Nanobody substitutions against a Reinekea 8-oxo-dGTP diphosphatase

The target, 8-oxo-dGTP diphosphatase from Reinekea: MALPAYDVTAAVIERDNKVFCARRAAHKDLAGFWEFPGGKIEPSESFVGCLQRELKEELGIEAKVEKYLMTTTHQYPDKLIRLYVYRVAWLTGELTCSDHDETCWLPVARLRELKWAPADLPILDYLASDSRTTK

The starting nanobody (VHH), numbered sequentially rather than by an antibody scheme: QVQLVESGGGLVQAGGSLRLSCAASGSFLKIPMMGWYRQAPGKQREVVATSTDSGRAVYADSVKGRFTISRDNDKNTVDLQMNNLKPEDTADYYCRAVVLGENGDLDAYWGQGTQVTVSS

Computed backbone of the complex, before any changes:
């Protein structure tokens, strides 16, 4: 049995020392789990282009991908996810969620209060360790 | 422009061992992901093992305990030590890397593959 493997992008959107969080809607796999928004890379699509497209489609926003942050992998029973994470700036657009039923902004210290998709948990570790800015 | 060159494939008896190596060359900032895939005749290409540049490794269930992936970030190589080989491990083995280019963009690259044949 071949285990499918996917390259997936994710966005860390920061504003006022808080991070944007979105909860997967009832019609999605892992419904009710929180995630950093993004999606699977399509054939012939760039990683940055994928993330910009997914944010427009899922959230209705125009975004600028600023910097690659980190990569992590996670194995679910039916698939392997390779997650490529970027820092993203929200440029314009009113939030219109198609794939998420709740959103919030939380400081890094409070992210673990949410129930996160397992693949996204290493991102929380990364963000906590990236507190090289003092205080 | 990045090139991936595999080596180490060949014919081995069941129960034997092989070590595959893949070297990345070219212009880039770093390589967040390197890994090994395989494709047996008539089958879909499948992931065997992957490793991030921090050393986080993931293995397909069929190879856990028998195969070990390792990276040398100074040489930009990824190796796959394959022990206790079985006829079912017979396949073309491909190196894959996701590379952060000097422009700050990620791209995926594949090697040309190396054949592993495990005889019974």
């Amino acid at each position: 049995m071949a285990l499918p493997a996917y390259d997936v992008t994710a966005a860390v959107i920061e504003r006022d020392n808080k991070v944007f969080c979105a909860r997967r809607a009832a019609h999605k796999d892992l419904a009710g789990f929180w995630e950093f928004p993004g999606g699977k890379i399509e054939p012939s699509e760039s990683f940055v282009g994928c993330l910009q497209r997914e944010l427009k489609e899922e959230l209705g926003i125009e975004a600028k991908v600023e910097k690659y942050l980190m990569t992590t992998t996670h194995q679910y029973p039916d698939k392997l996810i390779r997650l490529y994470v970027y820092r993203v700036a929200w440029l314009t657009g009113e939030l219109t969620c198609s794939d998420h039923d709740e959103t919030c902004w939380l400081p890094v210290a409070r992210l673990r209060e949410l129930k996160w998709a397992p693949a996204d948990l290493p991102i929380l570790d990364y963000l906590a360790s990236d507190s090289r800015t003092t205080k | 422009q990045v090139q991936l060159v595999e080596s180490g494939g060949g014919l081995v008896q069941a129960g034997g061992s092989l070590r595959l190596s893949c070297a990345a060359s070219g212009s880039f900032l770093k390589i967040p992901m390197m890994g090994w895939y395989r494709q047996a005749p008539g089958k879909q290409r499948e992931v065997v093992a992957t490793s991030t540049d921090s050393g986080r490794a993931v293995y397909a269930d069929s190879v856990k305990g028998r195969f070990t992936i390792s990276r040398d970030n100074d040489k930009n190589t990824v190796d796959l030590q394959m022990n206790n080989l079985k006829p079912e491990d017979t396949a073309d083995y491909y190196c894959r890397a996701v590379v952060l280019g000097e422009n700050g963009d990620l791209d995926a690259y594949w090697g040309q593959g190396t054949q592993v044949t495990v005889s019974s």

Every structure and effect described here comes from computational prediction, not from measurement.

1. Problem: Assess whether the R56→E variant is likely to gain or lose affinity for the target. Solution: It is predicted to gain affinity. In CDR2, the binder's R56 hydrogen-bonds to the backbone of target T73. Glutamate keeps that bond and also rests against target T72 and hydrogen-bonds to it. A shorter side chain that accepts hydrogen bonds seems well suited to this threonine-rich strand. The variant becomes the parent sequence.

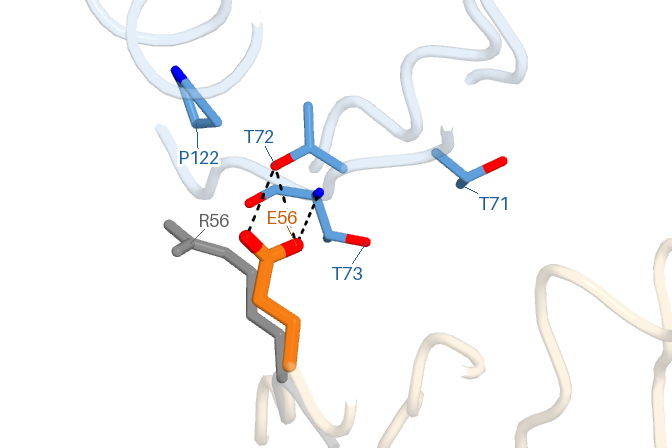
R56→E beside target T71, T72, T73 and P122, with the old side chain in gray, the new one in orange and target residues in blue. The close-ups each come from a single predicted structure, whose polar contacts are dashed; the text goes by what most predictions agree on, which may be fewer bonds.

2. Problem: Would L100→G be expected to disrupt binding to the target? Solution: Yes, predicted binding is weakened. The binder's L100, in CDR3, lies against target Y68, whereas glycine makes no lasting contact. Binder V58 also loses touch with target Q75. Removing the side chain probably costs hydrophobic contact with the tyrosine ring and may loosen the loop. The parent sequence keeps L100.

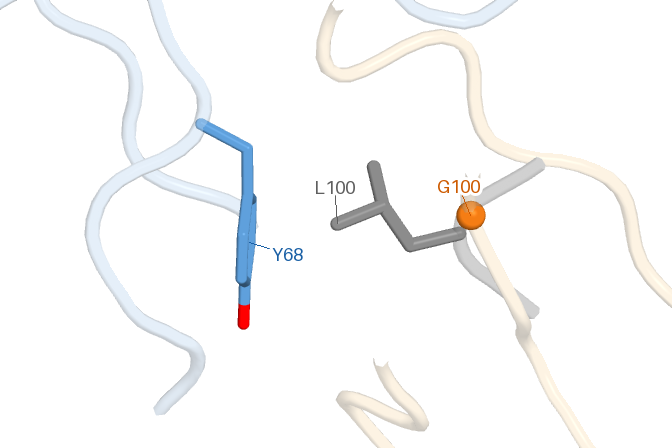
L100→G beside target Y68.

3. Problem: R96→K: keep or toss, going by predicted binding? Solution: Toss; modelled binding worsens. The binder's R96, at the base of CDR3, forms a salt bridge with target D7 while sitting near the like charge of target R82. Lysine does both too, but binder V47 loses its contact with target L80. Positive charge alone is evidently not enough, and arginine's longer reach and flat guanidinium group may position the binder better.

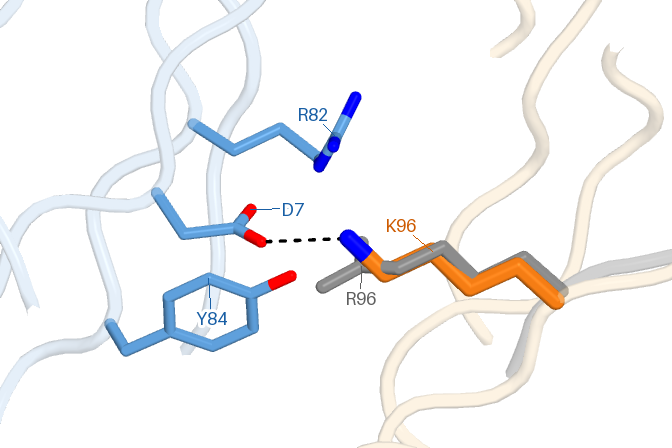
R96→K with target D7, R82 and Y84.

4. Problem: Would the D105→I variant be predicted to bind the target more weakly than the parent sequence, or more strongly? Solution: Much more weakly, by the prediction. The binder's D105, in CDR3, only grazes target V48. Isoleucine brushes V48, V65, E66, K67 and Y68 without settling against any of them, and the binder shifts on the target. Binder A108 gains contact with target F47, but binder K30, E46 and V47 part from target Y68, A2 and L80, respectively. A branched hydrophobic residue here appears to favor a poorer docking arrangement, so D105 stays.

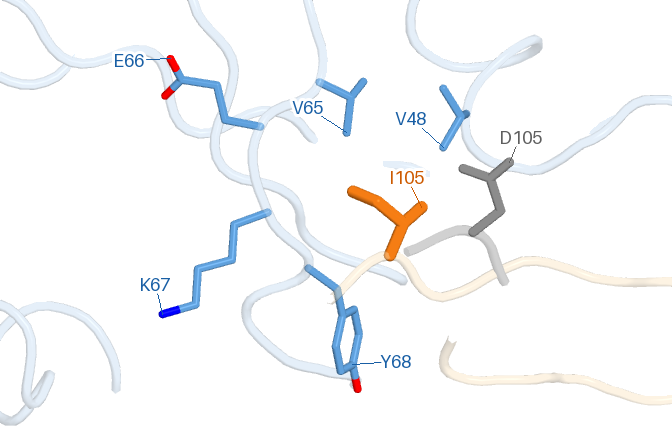
D105→I with target V48, V65, E66, K67 and Y68.

5. Problem: Imagine a version of this binder that differs from the parent sequence only by P32→W. How would its predicted affinity compare? Solution: Its expected affinity is far lower. The binder's P32, in CDR1, sits against target Y68. With tryptophan, the complex cannot be modelled reliably, so there are no new contacts to interpret. The large ring may not fit, or the loop may need proline's rigidity. P32 is retained.

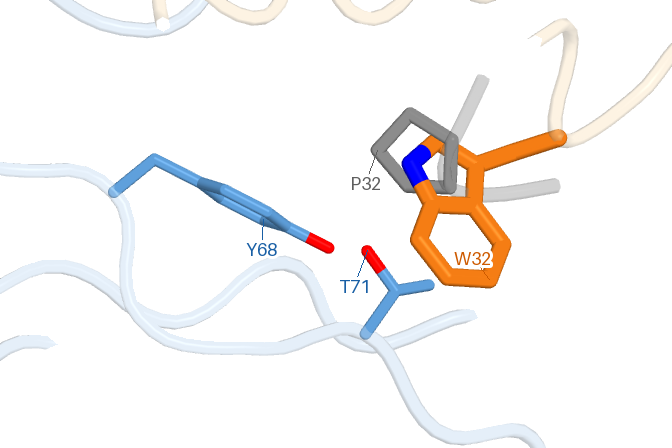
P32→W near target Y68 and T71.

6. Problem: Assess whether the M33→L variant is likely to gain or lose affinity for the target. Solution: A gain is predicted. In the parent sequence, the binder's CDR1 residue M33 lies against target R82, and leucine does the same. The only other difference is that binder T52 draws away from target T71, so the contacts do not explain the improvement. Leucine, being less flexible, may give up less freedom on binding. This variant is the new parent sequence.

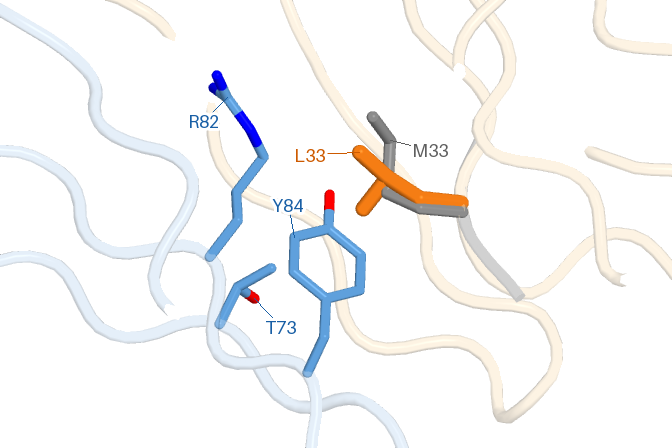
M33→L with target T73, R82 and Y84.

7. Problem: Would G101→L be expected to disrupt binding to the target? Solution: No, predicted binding looks undisturbed. Neither glycine nor leucine at this CDR3 position of the binder holds a contact with the target. The added hydrophobic side chain apparently finds no partner, and the parent sequence keeps G101.

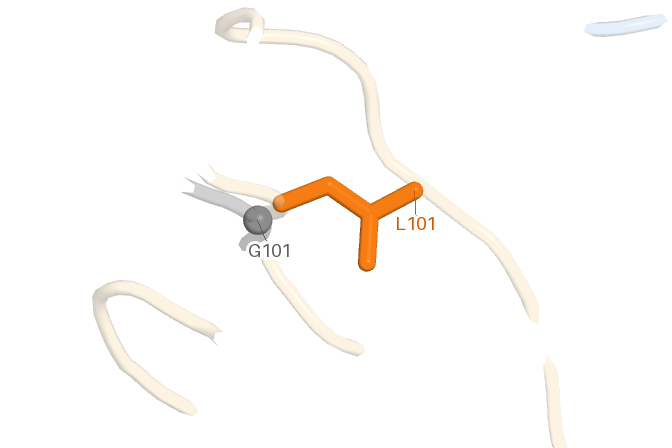
G101→L, with no target residue near enough to be drawn.

8. Problem: N103→D: keep or toss, going by predicted binding? Solution: Either; modelled binding is about the same. The binder's N103, also in CDR3, makes no persistent contact with the target, and neither does aspartate, which probably explains why the added charge matters little. Binder T52 regains contact with target T71, without evident benefit. The substitution is not carried forward.

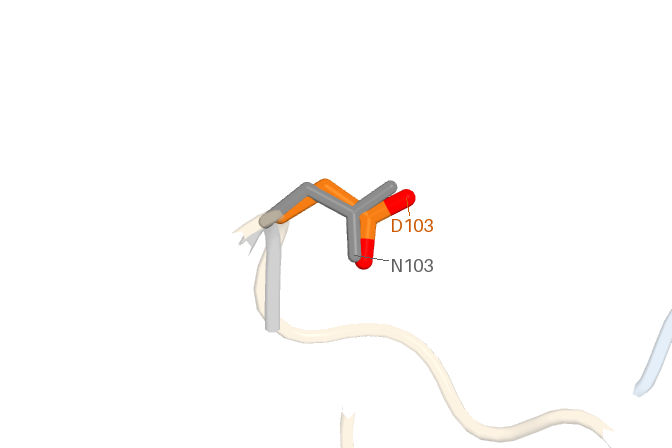
N103→D, with no target residue within drawing range.

9. Problem: Would the L106→F variant be predicted to bind the target more weakly than the parent sequence, or more strongly? Solution: Far more weakly, most likely. The binder's L106, in CDR3, nestles among the aromatic target residues F47, Y68, Y84 and Y86. With phenylalanine, no trustworthy binding arrangement emerges. Another ring might seem a natural match for this cluster, but the space probably fits leucine and cannot take a larger, flatter side chain. L106 remains.

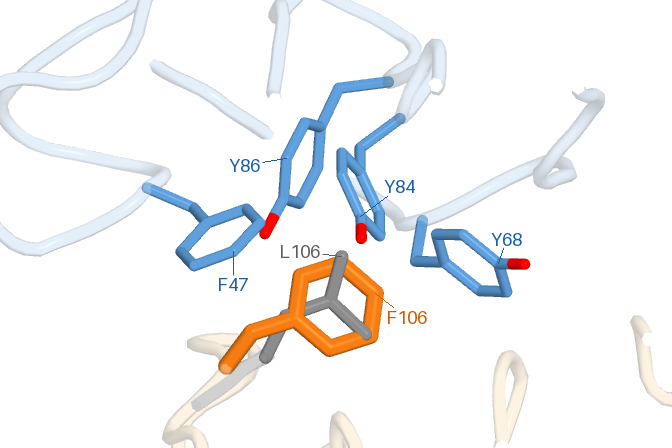
L106→F among target F47, Y68, Y84 and Y86.

10. Problem: Imagine a version of this binder that differs from the parent sequence only by T52→L. How would its predicted affinity compare? Solution: Its expected affinity is roughly unchanged. The binder's T52, in CDR2, only skims target T71 and T73, while leucine presses against T71, T72 and T73. However, binder E56 loses its hold on T72 and its hydrogen bond to the T73 backbone. The two binder residues seem to compete for the same strand, so gain and loss may cancel. The parent sequence keeps T52.

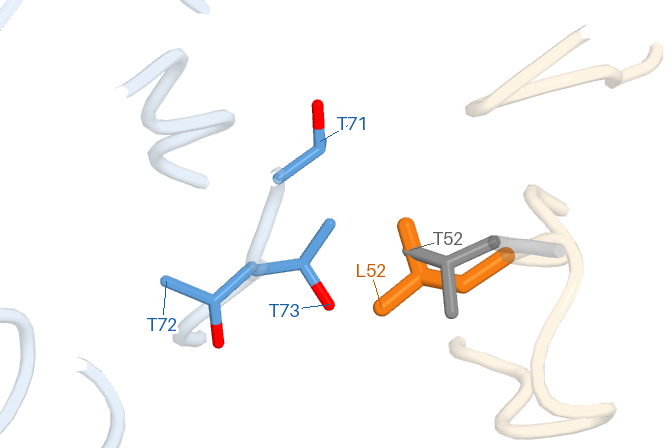
T52→L beside target T71, T72 and T73.

11. Problem: Assess whether the L100→F variant is likely to gain or lose affinity for the target. Solution: It is predicted to lose affinity. Phenylalanine at this CDR3 position contacts target Y68, as leucine does. Binder D105 even gains contact with target V48, along with hydrogen bonds to the V48 backbone and to target Y86, so the contacts do not account for the loss. Since glycine also fares worse, the position may prefer a medium-sized aliphatic side chain. L100 stays.

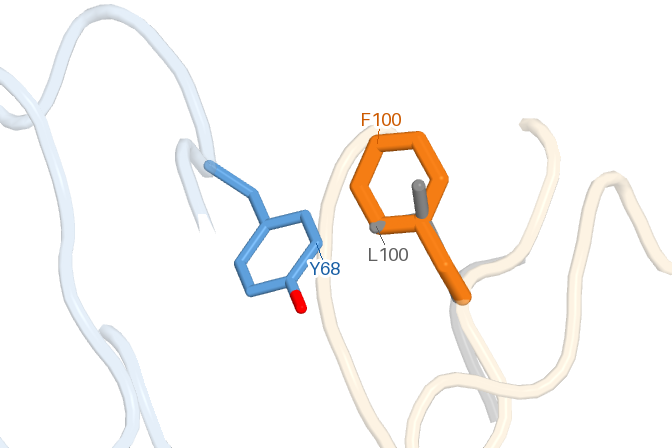
L100→F beside target Y68.

12. Problem: Would E56→V be expected to disrupt binding to the target? Solution: Yes, binding is predicted to suffer. In the parent sequence, the binder's E56 lies against target T72 and hydrogen-bonds to T72 and T73, including the T73 backbone. Valine makes only glancing contact with T73, and its side chain cannot form hydrogen bonds. Together with the arginine result, this suggests that the position rewards polar bonding to both threonines. E56 is kept.

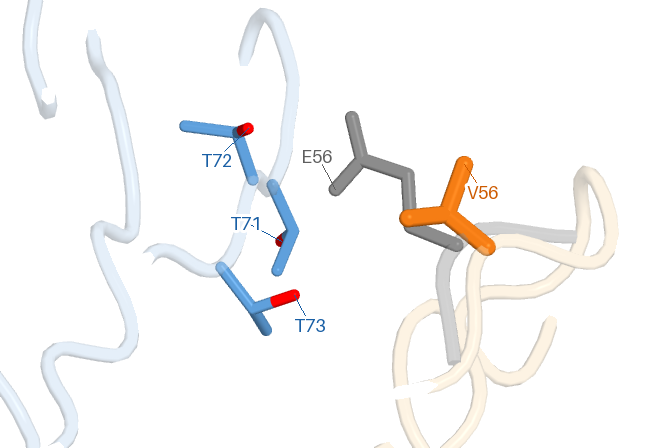
E56→V beside target T71, T72 and T73.

13. Problem: P32→L: keep or toss, going by predicted binding? Solution: Toss; modelled binding worsens sharply. The binder's proline rests against target Y68, but leucine, like tryptophan, leaves the binder's placement too uncertain to read contacts from. Because a much smaller replacement than tryptophan also fares badly, CDR1 probably depends on proline's compact shape, its backbone constraint, or both.

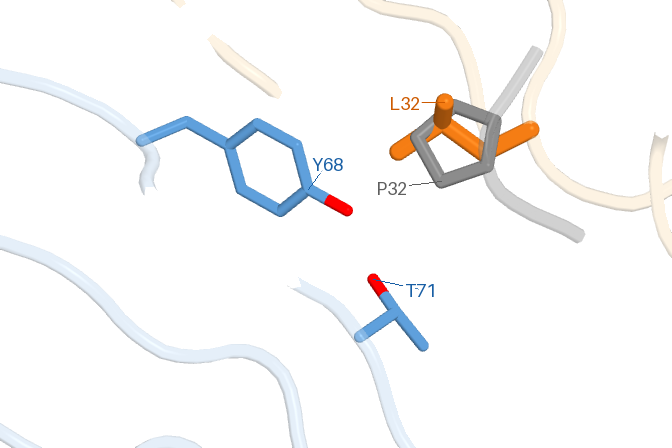
P32→L near target Y68 and T71.

14. Problem: Would the V58→W variant be predicted to bind the target more weakly than the parent sequence, or more strongly? Solution: More strongly, by the prediction. The binder's V58, in CDR2, touches target Q75 and L80. Tryptophan keeps those contacts, reaches target L3 and hydrogen-bonds to Q75. Elsewhere, binder T52 settles against target T71, the backbone of binder G104 hydrogen-bonds to target Y86, and binder D105 hydrogen-bonds to target S46. The indole ring offers both a broad hydrophobic face and a hydrogen-bond donor, which plausibly suits this patch of leucines and glutamine. The variant becomes the parent sequence.

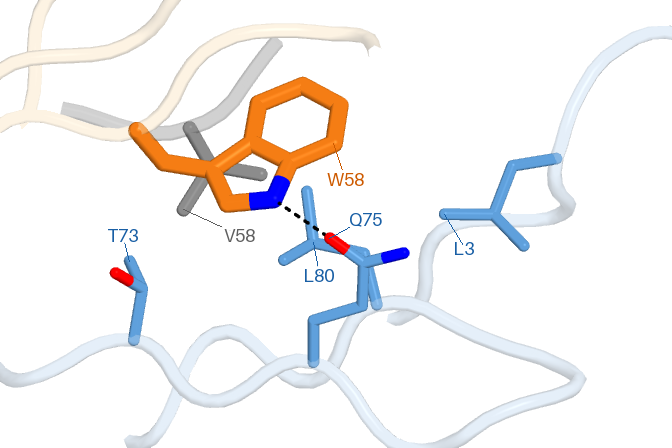
V58→W with target L3, T73, Q75 and L80.

15. Problem: Imagine a version of this binder that differs from the parent sequence only by D107→Q. How would its predicted affinity compare? Solution: Its expected affinity is comparable. The binder's D107, in CDR3, makes only marginal contact with target F47, as does glutamine. The charge seems to matter little at this edge of the interface, and the parent sequence keeps D107.

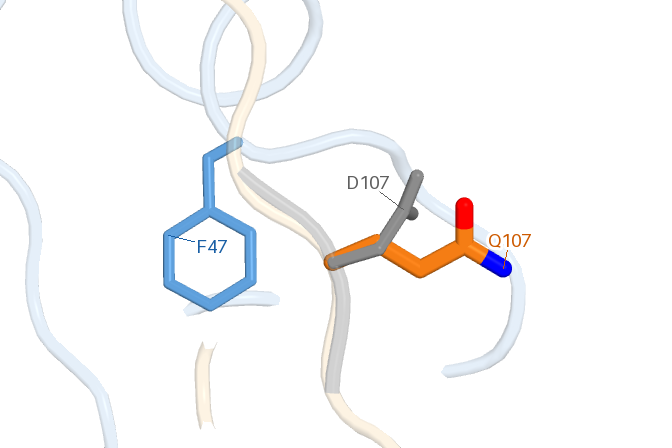
D107→Q near target F47.

The best design overall combines R56→E, M33→L and V58→W. Its interface is modelled with confidence, and it is predicted to bind far better than the starting nanobody.

Final sequence: QVQLVESGGGLVQAGGSLRLSCAASGSFLKIPLMGWYRQAPGKQREVVATSTDSGEAWYADSVKGRFTISRDNDKNTVDLQMNNLKPEDTADYYCRAVVLGENGDLDAYWGQGTQVTVSS

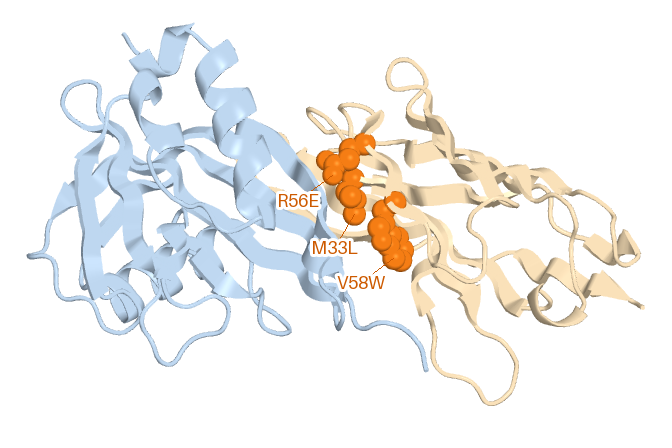
The final complex, with the target in pale blue, the binder in pale orange and the side chains that differ from the start as orange spheres.

Against this target, the predictions favor a close aliphatic fit to the aromatic patch of F47, Y68, Y84 and Y86. Binder L106 sits among these rings, with V98 against F47 and Y84, and K30, P32 and L100 against Y68. Beside this patch, binder D105 hydrogen-bonds to target S46 and to the backbone of F47 and V48. Target D7 is better served by arginine than by lysine at binder position 96, while target R82 takes a hydrogen bond from binder Y37 and contact from a leucine at 33. In CDR2, the predictions favor glutamate at 56 to hydrogen-bond with target T72 and T73, and tryptophan at 58 to cover target L3, Q75 and L80.

The modelled results argue against replacing binder P32 with larger residues, putting phenylalanine at 100 or 106, removing the side chain at 100, or placing branched hydrophobic residues at 56 or 105. The substitutions tried at 52, 101, 103 and 107 bring no predicted gain. Added bulk is favored only at 58, where it finds both hydrophobic and polar partners on the target.